# Recognizing a bacterial molybdenum carrier with a minibinder

An arginine on a loop of this bacterial molybdenum carrier protein offers a positive charge to any approaching partner. Nearby, a run of glycines leaves the backbone exposed and leads into a helix faced with leucines and glutamines. The partner here is an 80-residue minibinder.

Target sequence: MSGGQTGADRAALDWAMVMEIEHGGWCPQGRRAEDGIIPTCYHLQETPSSAYAQRTEWNIRDSDATVILSLSSLLGGGTLLTQQLAQQIEKPWIHLHAGMGIQNGAAHLHQFVSQFSIKVLNIAGPRQSEEPTIGEFLTQVMNTAFTRND

Starting binder sequence: RKRKYSLSEDGVALFDENGNRLSKEQTIALFSLGFDAMEDAREAGDMEKFREYKYMFNSHSIGDFDTYTELLDIAVEEAQ

The two are predicted to dock like this:
Amino acid sequence: MSGGQTGADRAALDWAMVMEIEHGGWCPQGRRAEDGIIPTCYHLQETPSSAYAQRTEWNIRDSDATVILSLSSLLGGGTLLTQQLAQQIEKPWIHLHAGMGIQNGAAHLHQFVSQFSIKVLNIAGPRQSEEPTIGEFLTQVMNTAFTRND
Amino acid sequence: RKRKYSLSEDGVALFDENGNRLSKEQTIALFSLGFDAMEDAREAGDMEKFREYKYMFNSHSIGDFDTYTELLDIAVEEAQ
């Protein structure tokens, strides 16, 4: 699941479509994002509010766990909100950042998914305007973590 | 200086001025309203207010500023 925002959110949905995995999530009323209206190819539901916080809360609530991906090791803005809400809702969460390296980050993600038997994963991170290469980092981590033995 | 709300060292628990821990619902509402207020300022183009709210939100100092205190009071009342 993701909120459909630019950057990490959009990259996670794109990754799921490329991998032929079911994707979804909550987005703000009006399908609001920094680049305008979220394209309908992203199978998102609209929260009653046009504000970003409600969809963030509902994505945490309606998933088994949350992964926050970022280049920076410091959480701020929307990624900090995600961590705070996951803690309050008492959902499992993990933060992975570029300083850990792709292989190490992917190993932690794989262990996290296995440890909590996660079926529905919420993926969060900064907007493209905040970290322009976050999508590439996210894709590399996801490919490494979930690449089959084959 | 007296804070109306205080945050625990780990950033997980909020307490009122009497030391009572806020409910999960009240705490979620406070974080949500703080974030939304920051984003509303950014989209309105009020960059001075945006930077002020961003600093307070990111530094866990939400209870230190009079402007934010009024928003927090509304959130606590509505989250009952």

Every structure is predicted, and every binding outcome is inferred from those predictions rather than measured.

In the starting model, the binder's first helix lays I28, F31 and F35 along the target's leucine-bearing helix. Farther along, binder E39, R42 and E43 form salt bridges with target R127 (the loop arginine), E34 and R32, respectively. The binder's second helix brings F57 and N58 to the glycine run. Each mutant is made from, and compared with, the best design so far, called the baseline.

## 1. K54F and T67S

The predicted verdict on K54F with T67S is reduced binding. Neither K54, in the binder's second helix, nor T67, in its third, touches the target steadily, yet the mutant has no reliable docking position. Lost contacts do not explain the result, and the starting design remains the baseline.

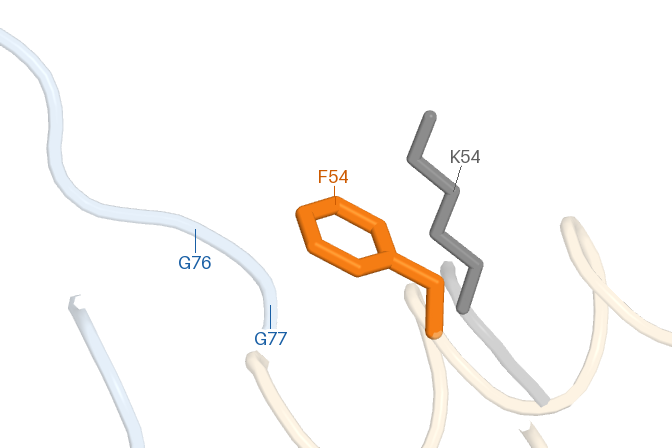
K54F laid onto the earlier pose near target G76 and G77, with the old side chain gray, the new one orange and target residues blue. Here and below, any dashes link polar atoms that lie close in one sampled model; only those that persist from model to model count as bonds in the text.

## 2. G11L, F35S and E39L

The predicted affinity class for G11L, F35S and E39L together is compromised. In the baseline, binder loop residue G11 only grazes target Q87, but F35 covers target G77, G78 and L81, and E39 pairs with target R127. The mutant cannot be placed with confidence. Losing either the ring or the charge could account for this, though the three swaps cannot be separated.

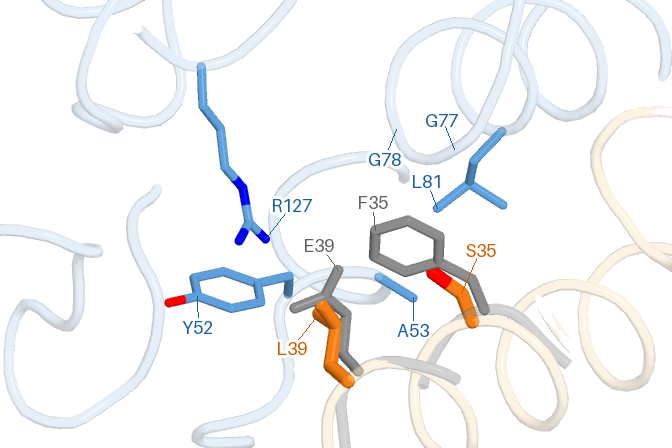
F35S and E39L laid onto the earlier pose, with target G77, G78, L81 and R127.

## 3. E43D

The E43D mutant's modelled engagement with the target likely remains steady. Aspartate is one methylene shorter than glutamate but still forms the salt bridge to target R32, so this pairing appears to tolerate either length. Binder R42 also gains a bridge to target E130, without evident benefit. The baseline keeps E43.

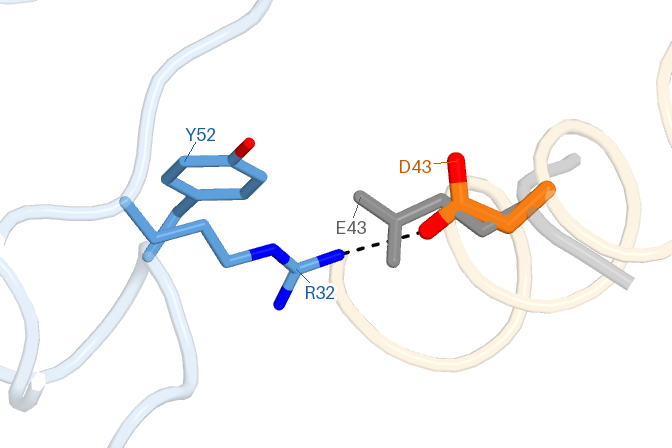
E43D beside target R32 and Y52.

## 4. F35L

Introduced into the baseline, F35L produces a predicted loss in binding. The phenylalanine rests against target G77, G78 and L81, whereas leucine leaves the binder's placement uncertain. Glycines have no side chains, so a flat ring can lie close to their backbone. Leucine is also hydrophobic, but smaller and branched, which suggests that shape matters here. F35 stays.

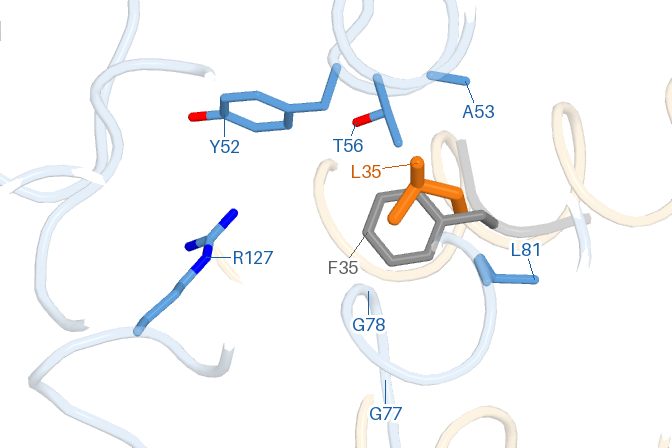
F35L among target residues including G77, G78 and L81.

## 5. F31V and E39R

For F31V with E39R, computed binding shows a loss relative to the baseline. Binder F31 originally leans on target Q84 and Q88, and E39 bridges to target R127. No dependable complex emerges after the swaps. Valine offers less surface to the glutamines, and arginine would face a like charge, so either could be responsible. Neither is kept.

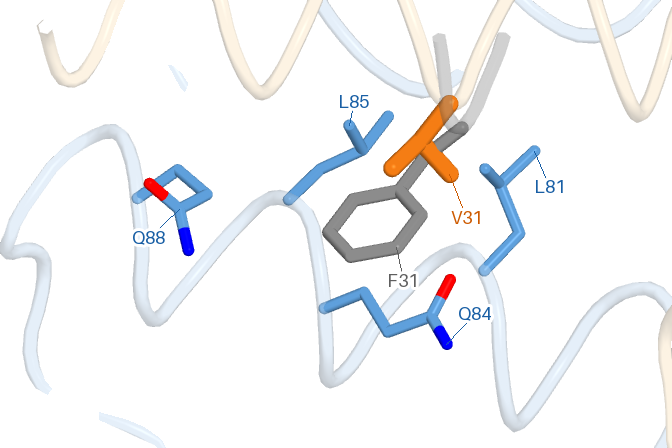
F31V laid onto the earlier pose, with target L81, Q84, L85 and Q88.

## 6. G11T and R42E

I'd call G11T with R42E a loser for predicted binding. Binder R42 bridges to target E34 while lying near target R127. Glutamate might relieve the repulsion from R127, but it would also repel E34. Threonine may separately restrict the binder loop where G11 brushes target Q87. Both explanations are tentative because the mutant's docking is unresolved, and the baseline stands.

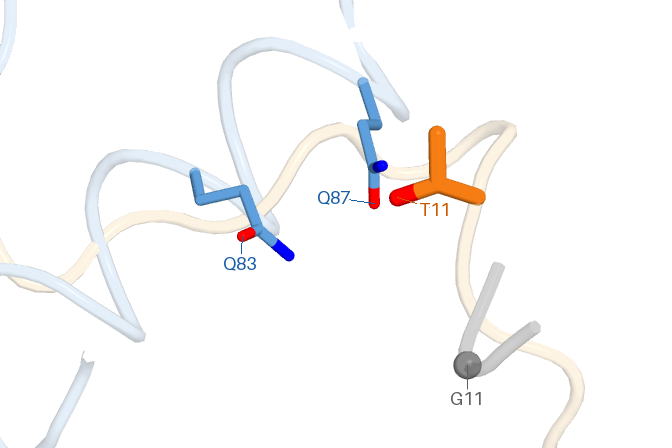
G11T laid onto the earlier pose, near target Q83 and Q87.

## 7. A44K

The computed verdict on A44K is unchanged binding. Although this position belongs to the binder's first helix, neither alanine nor lysine makes lasting contact with the target. The added charge presumably sits in solvent, and the swap is not carried forward.

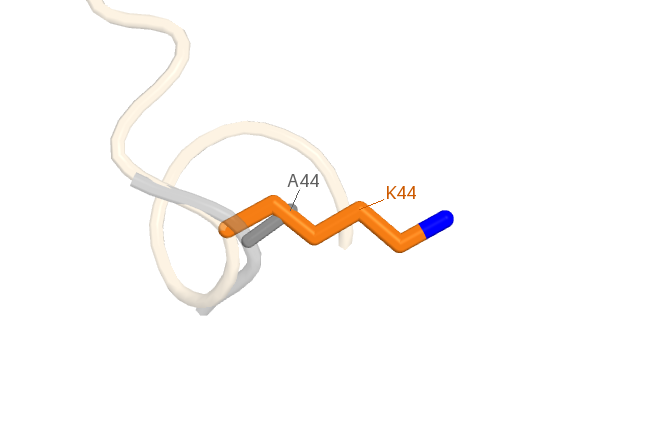
A44K, with no target residue close enough to draw.

## 8. I28Y and F35D

Expected affinity for I28Y with F35D falls in the compromised class. Binder I28 nestles against target L85 and Q88, and F35 against the glycine run and L81. The mutant finds no convincing fit. Tyrosine may be too bulky for the first site, while aspartate would put a charge where a nonpolar ring lay. Both swaps are dropped.

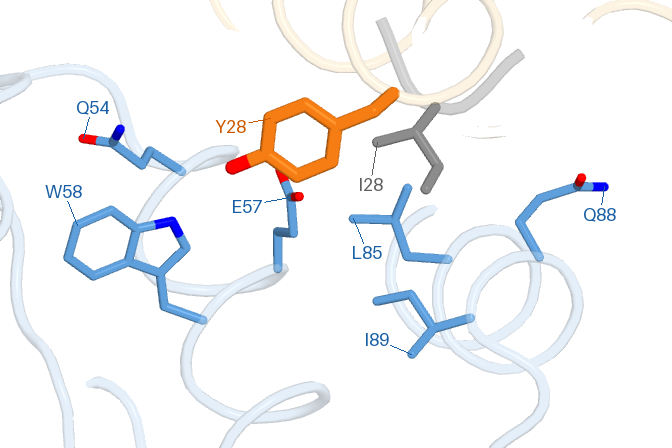
I28Y laid onto the earlier pose, with target E57, L85, Q88 and I89.

## 9. E70K

The E70K mutant's predicted engagement with the target intensifies greatly. Position 70, in the binder's third helix, has no steady target contact with either side chain, but the interface shifts elsewhere. Binder H60 now rests against target Q84, binder Y68 hydrogen-bonds to that same glutamine, and binder S61 hydrogen-bonds to the backbone of target L75. Meanwhile, binder D36 gives up its contact with target A51 and its hydrogen bond to the backbone of A53.

The charge reversal may act through longer-range electrostatics or through the way the binder's helices settle, but the contacts do not reveal the cause. This mutant becomes the baseline.

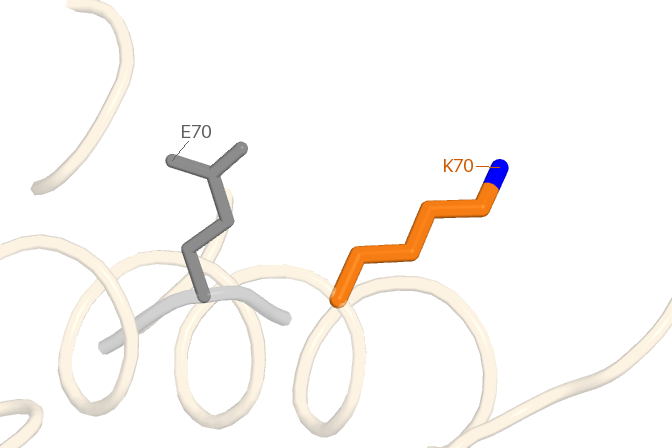
E70K with the old binder laid onto the new pose and no target residue close enough to draw.

## 10. I28F and R42T

In the new baseline, I28F and R42T produce a large loss in predicted binding. Binder I28 now fits among target E57, L85 and Q88, while R42 lies near the like charge of target R127. Removing that repulsion might seem helpful, yet the mutant has no trustworthy placement. As with tyrosine, a ring at position 28 may crowd the site, although neither aromatic swap is tested alone. The pair is discarded.

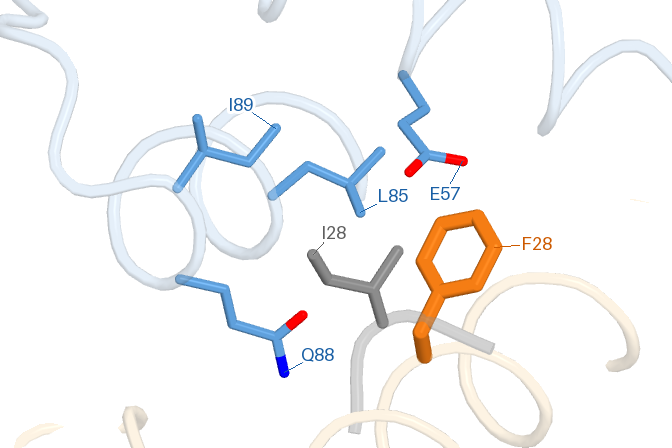
I28F beside target E57, L85, Q88 and I89.

## 11. M47L and K54Y

When binding is modelled for M47L with K54Y, the result is a large loss relative to the baseline. Both positions lie in the binder's second helix, and neither holds a steady contact with the target. The bound arrangement nevertheless becomes uncertain, for reasons the contacts do not show. The baseline is unchanged.

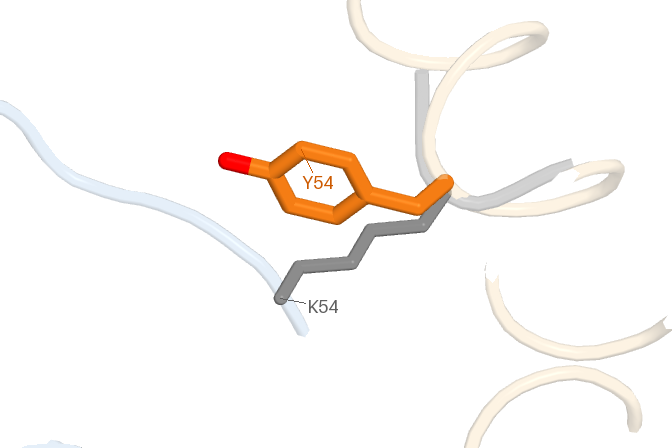
K54Y in the double mutant, with no target residue close enough to draw.

## 12. K54Y

I'd call K54Y alone a heavy loser for predicted binding. Again no reliable complex forms, so this swap is sufficient for a large loss without M47L. Binder K54 lies near the target's glycine run without steadily touching it. A ring there might intrude on that stretch, or the lysine's positive charge might help from a distance. Either reading also fits the earlier mutant containing K54F. The lysine stays.

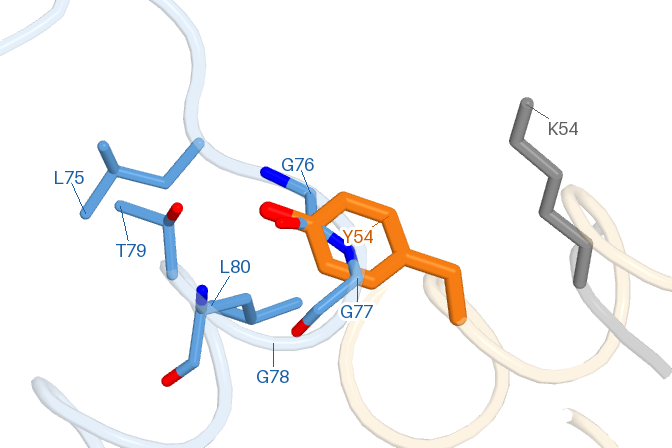
K54Y laid onto the earlier pose, beside target L75 through L80.

## 13. T67S

The verdict on T67S is unchanged predicted binding. Neither threonine nor serine at this third-helix position engages the target, and the lost methyl group appears dispensable. This points toward K54F as the cause of the first mutant's loss, although the baseline has since changed. T67 is retained.

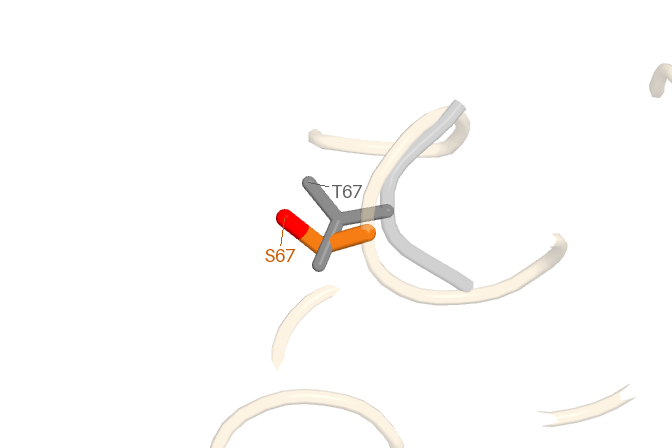
T67S, with no target residue close enough to draw.

## 14. R42Y and N58F

The computed affinity class for R42Y with N58F is severely compromised. Binder N58 sits against target G76 and hydrogen-bonds to the backbone of G77, while R42 neighbors target R127. The mutant's position on the target is poorly defined. Phenylalanine adds bulk and cannot reproduce the amide's hydrogen bond, which makes it a plausible cause, but R42Y may contribute too. Neither swap survives.

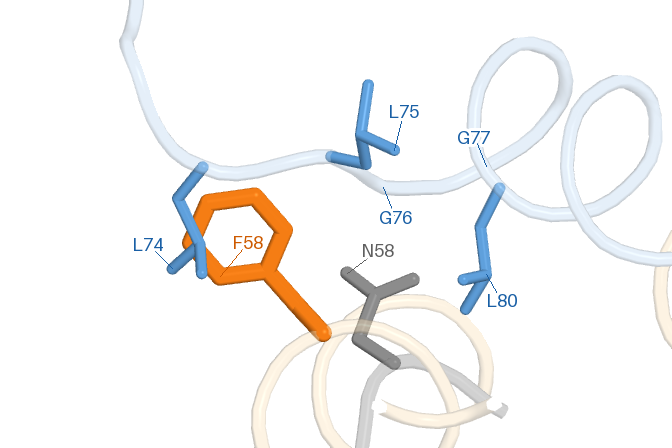
N58F beside target L74, L75, G76, G77 and L80.

## 15. K2S, A13T and S59A

With K2S, A13T and S59A, modelled engagement with the target likely intensifies. Binder positions 2 and 13 lie in loops and position 59 in the second helix, and none touches the target steadily before or after. Alanine favors helices more than serine does and might steady its neighbors N58 and H60, but the contacts do not explain the gain, and no single swap can be credited. All three enter the baseline.

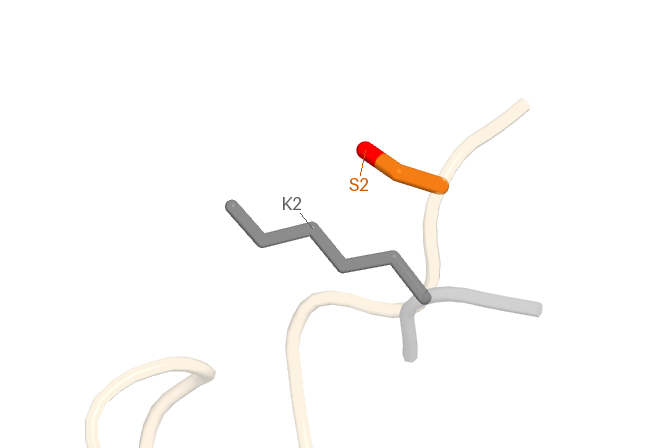
K2S with the old binder laid onto the new pose and no target residue close enough to draw.

## 16. S6K and E43D

Added to the baseline, S6K and E43D produce a predicted gain in binding. Binder loop position 6 has no steady target contact with either residue, and D43 preserves the salt bridge to target R32. The earlier neutral result for E43D hints that the lysine helps, perhaps through its charge, but the background differs and S6K is never tested alone. Both swaps are carried forward.

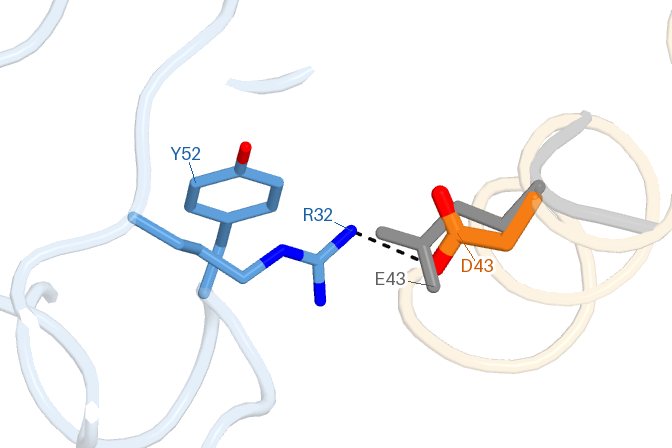
E43D in the double mutant, beside target R32 and Y52.

## The resulting design

The best design carries K2S, S6K, A13T, E43D, S59A and E70K. Its interface is confidently modelled, and it is predicted to bind far better than the starting design.

Final binder sequence: RSRKYKLSEDGVTLFDENGNRLSKEQTIALFSLGFDAMEDARDAGDMEKFREYKYMFNAHSIGDFDTYTKLLDIAVEEAQ

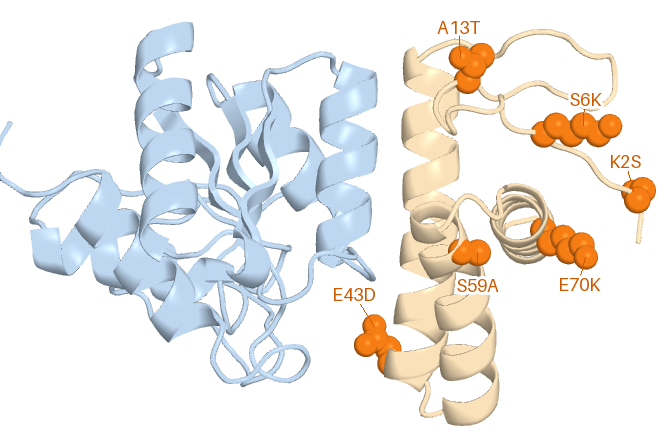
The whole final complex, with the target pale blue, the binder pale orange and the side chains that differ from the start as orange spheres.

## What this target wants from a binder

The predictions favor a nonpolar ridge on the binder's first helix, with I28 against target L85, F31 across target Q84 and Q88, and F35 over target G77, G78 and L81. The evidence is most direct at position 35, where even leucine falls short of the ring. On the second helix, F57 and I62 extend the nonpolar contact to target L80 and L74, though neither is varied.

Around this core, the models favor polar side chains with specific partners. Binder N58 and S61 hydrogen-bond to the target backbone at G77 and L75, and binder H60 and Y68 to target Q84. Acids meet the target's arginines, with glutamate at binder position 39 for R127 and either acid at 43 for R32.

The predictions disfavor an aromatic residue in place of binder K54. They also disfavor combinations that enlarge I28, shrink F31, remove the acid at 39, or replace R42 or N58, although those swaps are not isolated. Outside the direct contacts, they favor lysine at binder position 70, and possibly at 6, with the nonpolar core left intact.